# Designing a minibinder against a Butyrivibrio phosphoesterase

The target is a calcineurin-like phosphoesterase superfamily protein, or possibly one domain of it, from an unclassified Butyrivibrio.

Target sequence: MIYYIADCHFYHSALNEKMDKRGFSSCEEMNEYMIEKWNSKVTNADRVVILGDLSLGTVEQTNDLIHRLKGKLCLIVGNHDKYLSKPGFDLDRFEWIDNYREIVDSQKKVICCHYPMPFYEGQYRKRHNGDPKTYMMYGHVHETRDEQLMQKIIGLIRETPYFPIGSEHESTIPCNMINCFCKRSDYTPLSLFEWMHLNE

Starting binder, 86 residues: MDLRERVEAAVVAFFEKKGLDPDNVDWDIEYMTDLDNGDVEFTVYYNLGLLLGDDEVVSSSPDNAEYKLIVRVSGDDIEITEYKLR

Here is the predicted structure of the unmutated complex.
Amino acid sequence: MIYYIADCHFYHSALNEKMDKRGFSSCEEMNEYMIEKWNSKVTNADRVVILGDLSLGTVEQTNDLIHRLKGKLCLIVGNHDKYLSKPGFDLDRFEWIDNYREIVDSQKKVICCHYPMPFYEGQYRKRHNGDPKTYMMYGHVHETRDEQLMQKIIGLIRETPYFPIGSEHESTIPCNMINCFCKRSDYTPLSLFEWMHLNE
Amino acid sequence: MDLRERVEAAVVAFFEKKGLDPDNVDWDIEYMTDLDNGDVEFTVYYNLGLLLGDDEVVSSSPDNAEYKLIVRVSGDDIEITEYKLR
């Protein structure tokens, strides 16, 4: 199974209290809760695509973390993943590390980037029944004003008419973006299907 | 059926003759060109990346496509020519 999660920010005390207001009594409590939620869902046969901002910890703290987390780890680099460039970090724990990736999941394409991309490769491609063939998975904006603005932008794109090449029939622009911010899933990595249906 | 619907139906039939489910082929109509003789040509790029196992790296960009179809529409007739790309 492939799971997706973004913006865990392990070892980030200020994020818990002020930025995300996650409600944990300490950074240690936050870290342990998030590890438990991850390991209750993920087996070592599974893959987790981390859409960036995994840890604000030291190299030693982050090395310990990535060996405690179950699964085959795949990392899309976020703006806070500073441990990646430091001596002694265990890069080999990851199956791959990239800034951008297009992957297959359940015969669909998943565009993986830390930053939201409202126009992405394969955006207009549909199955015969009209279902999307491509999803854009992102993080970075958490549940801030910028995420609220992103949802308005998505709405605007979805209301925009156009004529597909060679068509006499008007359609609207598809936009199938998913914010994988960890707080939305109660700090649990979720499958593409679970992310697609998260609030249903 | 409009022109796009006719071309899509022809491409679907092309994939089915190859034993491929069109929903599992990564394809789209990328260009439409009017020819001087009144014919219309559609350019379709496709790859078989969606048939790979989960988490395989896939490029769906036209610049990285495995195959190109030229779909020529001449009145009621539709002809498909395939080119293998690398």

The site on the target includes a strand running from R101 to D105, a basic patch formed by K108, K109, R125, R127 and K133, and a loop from P164 to H169.

All structures and shifts in binding described here are computed predictions, with no measurement to confirm them. Each round applies swaps to the parent, meaning the best binder so far.

## 1. D23E and D54A

Binder D23 rests against target R127 and H128, hydrogen bonding with both. Binder D54 lies by target I2 and the like-charged D105, and bonds to the S106 backbone.

The pair underperforms the parent in silico. E23 gains a salt bridge to target R127 but leaves H128, while A54 gives up the S106 bond. These losses may outweigh the more favorable charges.

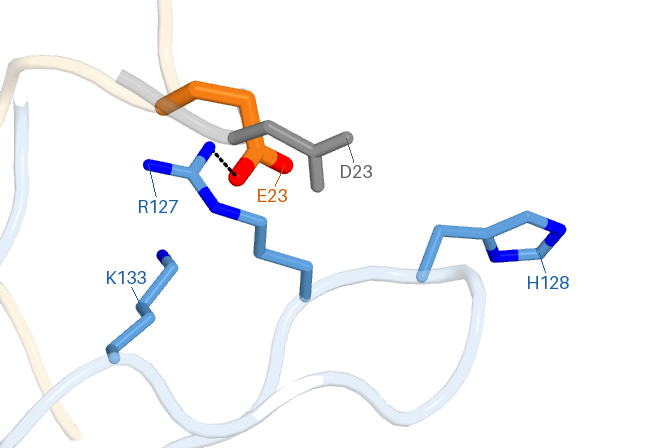
D23E near target R127, H128 and K133, with the old side chain gray, the new one orange and target residues blue. Only one of the repeated predictions is pictured each time, with dashes for its possible hydrogen bonds; the text counts only contacts that most of the models share.

## 2. R4H, E30K and L51A

Binder R4 lies along target P164 to S167, and binder E30 forms a salt bridge with target R125. Binder L51 has no lasting contact.

Together the swaps are predicted to weaken binding. H4 preserves the arginine's contacts and A51 stays off the interface. K30 loses the salt bridge and puts a positive charge near the basic patch, making it the likeliest cause.

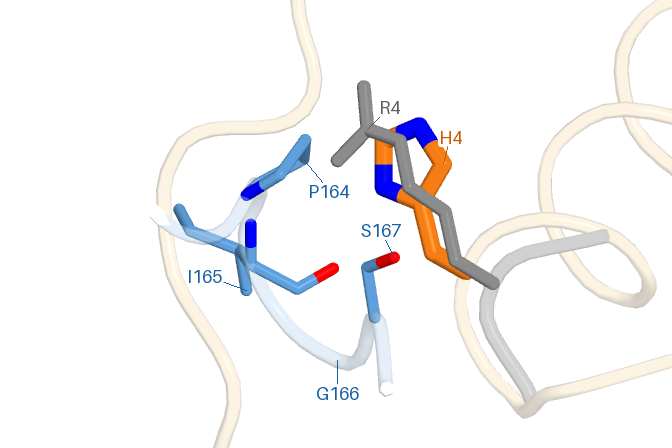
R4H beside target P164 to S167.

## 3. N24L, G49A and V58A

Binder N24 hydrogen bonds to target R127, and binder G49 grazes target V104. Binder V58 leans on V104 and pairs its backbone with target E102.

This design outperforms the parent in silico by a wide margin, and all three swaps carry forward. L24 settles against target Q107. A58 keeps the backbone pairing and nestles against target E102 and K109, while A49 still only grazes V104. Binder L50 gains target Q107 and K133, and binder L52 gains V104, so a better-seated loop may explain the result.

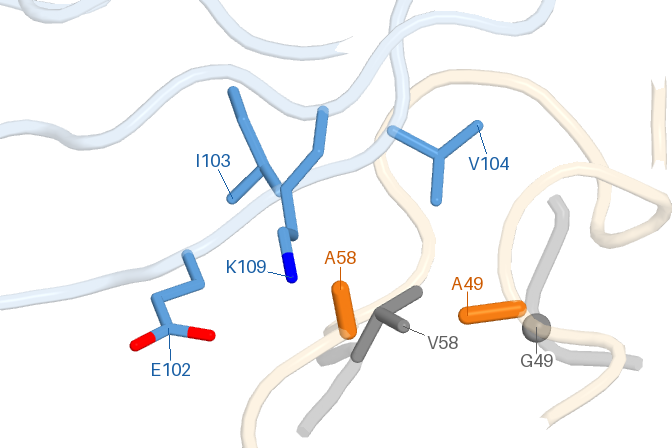
V58A and G49A with target E102, I103, V104 and K109.

## 4. D2N, D55M and A58S

Binder D2 hydrogen bonds to target S167 and the E168 backbone. Binder D55 touches target I2, forms a salt bridge with target R47 and pairs backbones with V104. Binder A58 sits against target E102 and K109.

The prediction is for much weaker binding. N2 loses the hydrogen bonds, M55 the salt bridge, and S58 the pairing with target E102. With losses at every swapped position, none can be singled out.

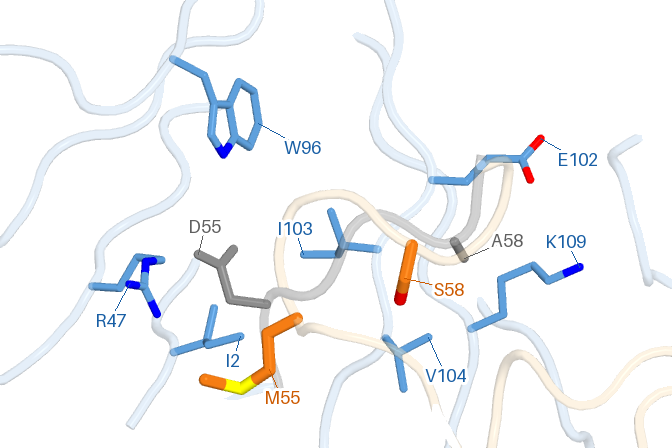
D55M and A58S with target I2, R47, E102, V104 and K109.

## 5. G53P and D55G

Binder G53 only skims target V104. Binder D55 contacts target I2 and R47 as well as the V104 backbone.

These swaps are predicted to strengthen binding, and both join the parent. G55 keeps only the backbone bond, so the salt bridge to target R47 appears dispensable, and P53 adds no contact. The contacts do not explain the gain, though a rigid proline and a pliable glycine may help the loop take its bound shape.

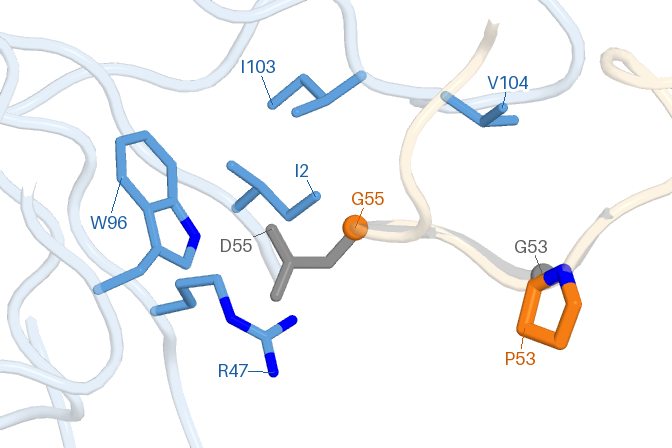
D55G and G53P near target I2, R47 and V104.

## 6. D2Q and E56P

Binder D2 bonds to target S167 and E168, and binder E56 pairs its backbone with target V104.

In silico, the variant underperforms. Q2 keeps the bond to target E168 but loses S167. P56 moves against target W96 and no longer pairs with V104, plausibly because proline lacks a backbone NH. The bond to target E102 also slips from binder A58 to V57, suggesting a shifted strand pairing.

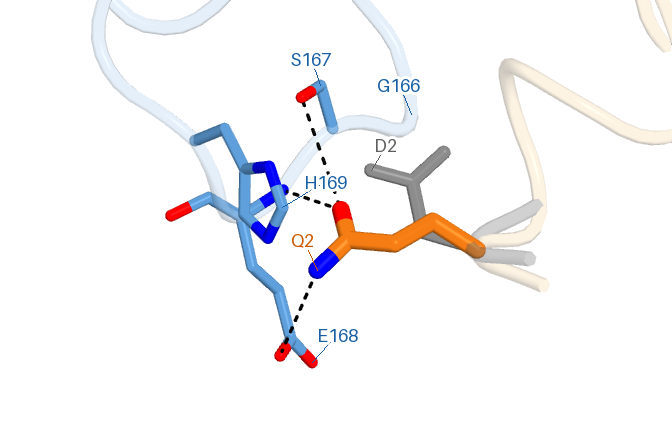
D2Q beside target G166 to H169.

## 7. D23A and L52F

Binder D23 rests on target R127 and bonds to both the backbone and side chain of H128. Binder L52 lies against target V104.

Predicted binding weakens sharply. A23 has no polar side chain to hold target H128, and F52 makes only glancing contact with V104. Binder L50 also loses target K133, so the damage seems to spread beyond the swapped positions.

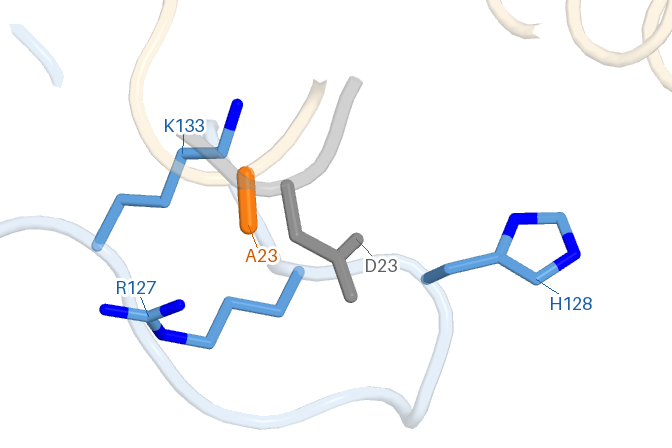
D23A near target R127, H128 and K133.

## 8. L3I, D26N and L50Y

Binder L3 brushes target G166, and binder D26 forms salt bridges with target K109 and R125. Binder L50 sits among target Q107, K108, K109 and K133.

The trio underperforms badly in silico. I3 moves closer to target G166, but neutral N26 retains just a hydrogen bond to R125, and Y50 leaves the leucine's niche. Both the lost charge and the bulky ring are plausible causes.

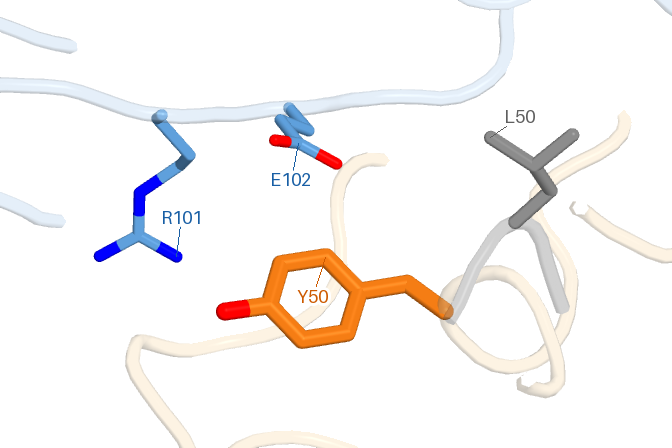
L50Y with target R101 and E102, the old binder laid onto the new pose.

## 9. L24N and E79T

Binder L24 touches target Q107, while binder E79 has no stable contact.

Predicted binding is essentially unchanged, and the parent stays. N24 only brushes target Q107 and R127, and T79 remains off the interface. Since restoring asparagine costs so little, N24L probably does not account for the gain in round 3 by itself.

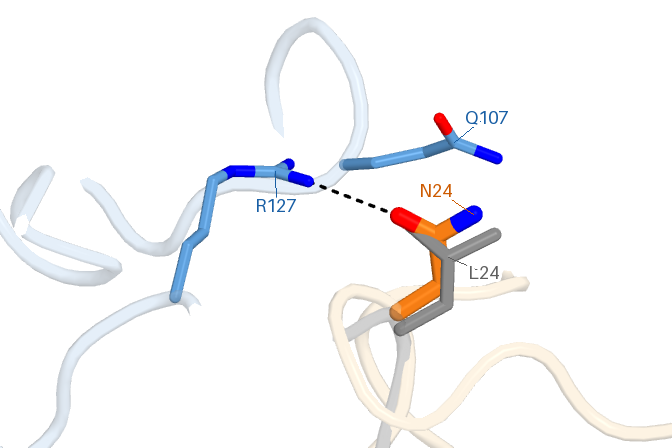
L24N near target Q107 and R127.

## 10. R4F and D54Y

Binder R4 follows target P164 to S167, bonding to the I165 and G166 backbones. Binder D54 lies by target D105 and bonds to the S106 backbone.

A large weakening of binding is predicted. F4 covers the same loop but loses the bond to target I165. Y54 rests on target I2 and S106 without a hydrogen bond. Aromatic surface seems a poor replacement for these polar contacts.

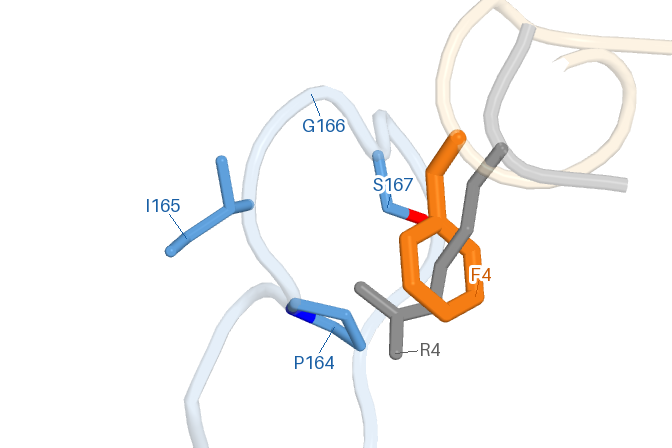
R4F beside target P164 to S167.

## 11. D23N and D54M

Binder D23 holds target H128, and binder D54 bonds to target S106 next to the acidic D105.

The parent outperforms this variant in silico. N23 keeps the bond to the target H128 backbone but not to its side chain, and M54 touches only target I2. As in rounds 1 and 10, removing the like charge at position 54 also removes the S106 bond, which may matter more.

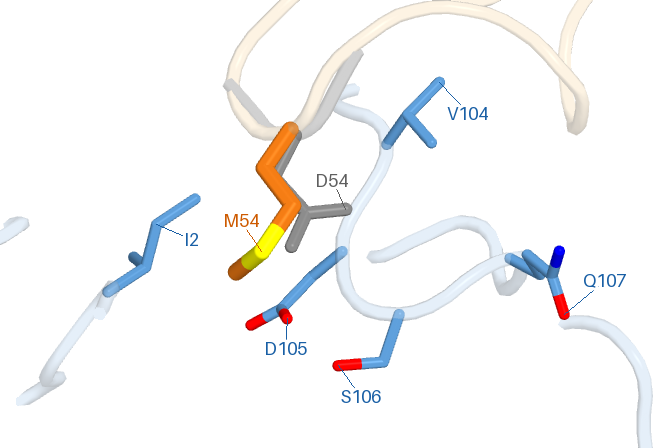
D54M with target I2, D105 and S106.

## 12. D23W, M32W and V57N

Binder D23 bonds to target H128, binder M32 rests on target I165, and binder V57 lies against target R101.

The set is predicted to weaken binding greatly. W32 and N57 keep their partners, but W23 abandons target H128 and lies on R127 and N129. Binder P22 also loses its bond to target K133, suggesting that the large ring displaces this binder loop.

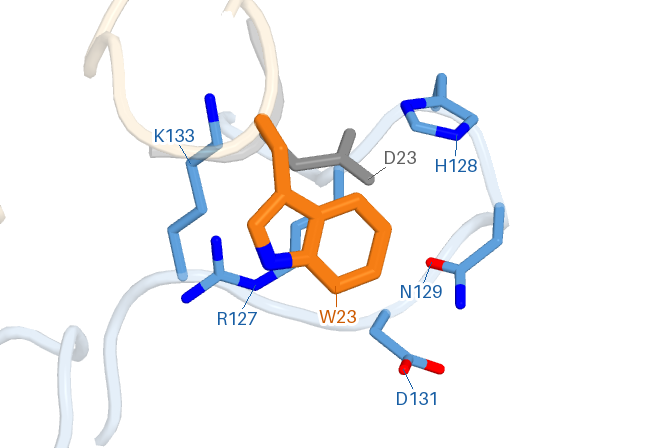
D23W among target R127, H128, N129 and K133.

## 13. V57A and A58V

Binder V57 contacts target R101. Binder A58 pairs with target E102 and touches K109.

The variant runs about level with the parent in silico and is not kept. A57 still reaches target R101, while V58 keeps the alanine's contacts and adds target I103. Either small hydrophobic residue seems acceptable at these positions, so V58A alone is also unlikely to explain round 3.

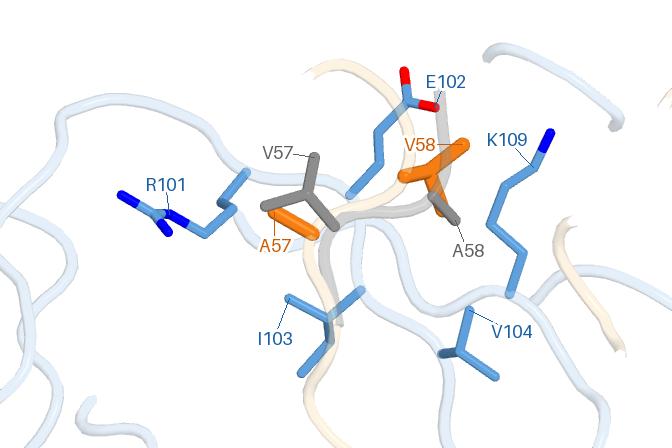
A58V and V57A along target R101 to V104, with K109.

## 14. D2N, E30F and G55L

Binder D2 bonds to target S167 and E168, binder E30 pairs with the charge of target R125, and binder G55 bonds to the target V104 backbone.

This combination falls far short of the parent in silico. N2 again loses its hydrogen bonds, F30 cannot form the salt bridge, and L55 trades the backbone bond for contact with target I2. Any of these losses could contribute.

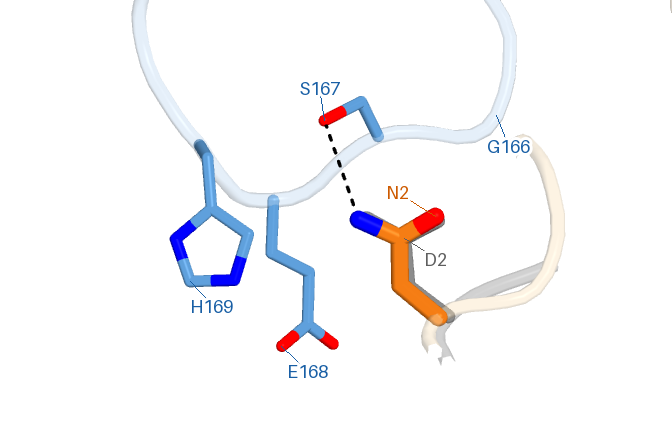
D2N beside target G166 to H169.

## 15. L3I, D23E and A58G

Binder L3 skims target G166, binder D23 holds target H128, and binder A58 fits against target E102 and K109.

Binding is predicted to weaken. I3 sits closer to target G166, but binder R4 loses its packing with I165. E23 misses the bond to the target H128 side chain, and G58 keeps only its backbone pairing. Several small losses probably add up.

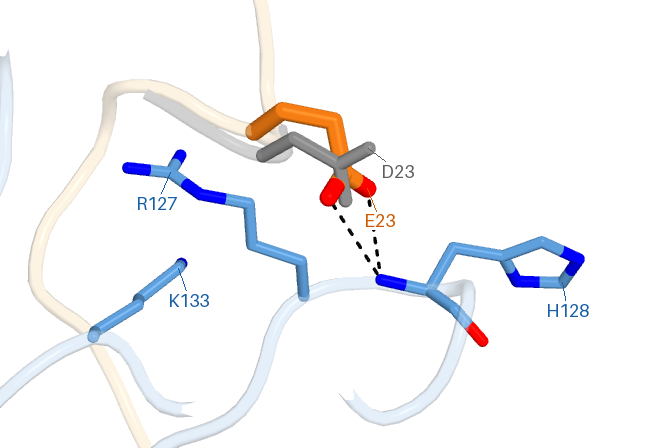
D23E near target R127, H128 and K133.

## 16. I29F, L52W and S60Y

Binder I29 rests on target I165 and binder L52 on target V104. Binder S60 has no persistent contact in this parent.

The aromatic swaps underperform in silico. Y60 reaches target R125, but F29 and W52 make only faint contact with their old partners. Binder D2 and R4 also loosen against the target's P164 loop, so the rings may fit less closely than the aliphatic side chains.

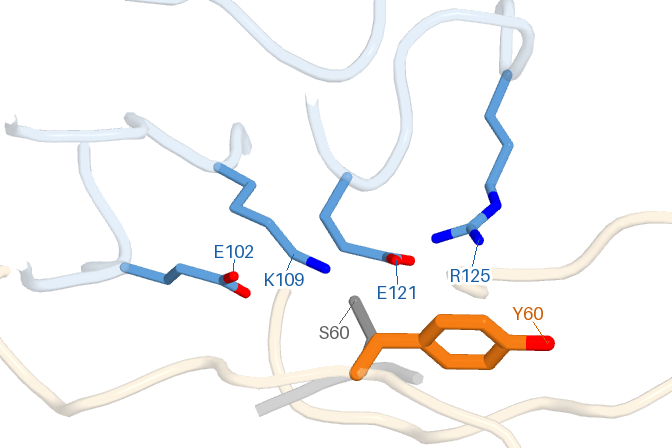
S60Y near target E102, K109, E121 and R125.

## 17. D23E, E30S and L50I

Binder D23 bonds to target H128, and binder E30 forms a salt bridge with target R125. Binder L50 touches target Q107, K108, K109 and K133.

The swaps are predicted to weaken binding substantially. E23 again misses the bond to the target H128 side chain, S30 loses the salt bridge, and I50 no longer reaches target K109 or K133. All three loosen contacts around the basic patch, which likely explains the drop.

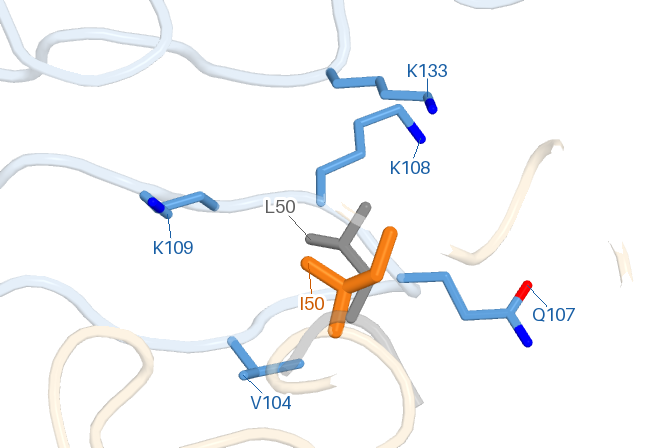
L50I among target Q107, K108, K109 and K133.

## 18. R4Y and A58L

Binder R4 lies along target P164 to S167, and binder A58 sits against target E102 and K109.

This pair underperforms the parent in silico. L58 adds contact with target I103 and V104, but Y4 loses both its packing and its hydrogen bond with target I165. That loss is the more visible explanation, although leucine may also crowd the strand.

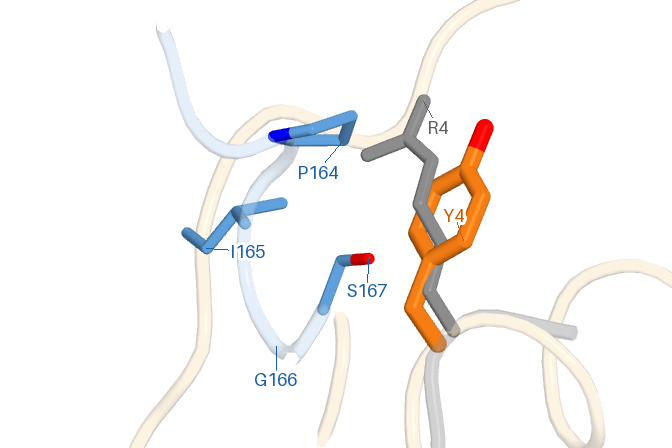
R4Y beside target P164 to S167.

## The resulting design

The best design comes from round 5 and carries N24L, G49A, G53P, D55G and V58A. It far outperforms the start in silico, with a confidently predicted interface.

Final sequence: MDLRERVEAAVVAFFEKKGLDPDLVDWDIEYMTDLDNGDVEFTVYYNLALLLPDGEVASSSPDNAEYKLIVRVSGDDIEITEYKLR

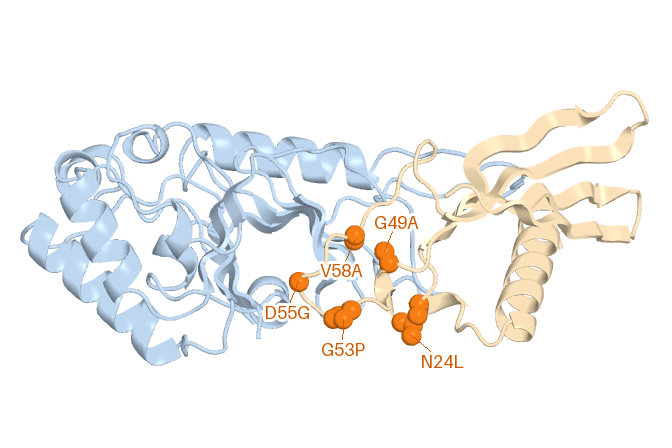
The final complex, with the target pale blue, the binder pale orange and side chains that differ from the start as orange spheres.

## What this target wants

Every round combines swaps, so preferences at single positions are inferences.

At the target's basic patch, the predictions favor acidic binder residues: D26 for K109 and R125, E30 for R125, and a short aspartate at 23 for neighboring H128. Binder L50 fits among the target lysines better than isoleucine or tyrosine.

At the target's P164 loop, they favor binder D2 and R4 for hydrogen bonding, with I29, M32 and F42 forming a hydrophobic surface against target I165.

Along the target strand, they favor backbone pairing through binder positions 55, 56 and 58. The preferred loop has A49, L52, P53 and G55, with alanine or valine at 57 and 58. Binder D54 is favored despite the nearby target D105, probably for its bond to S106.

The predictions argue against removing these acidic side chains, placing proline at binder position 56, or putting aromatic rings at 4, 23, 29, 50, 52 or 54.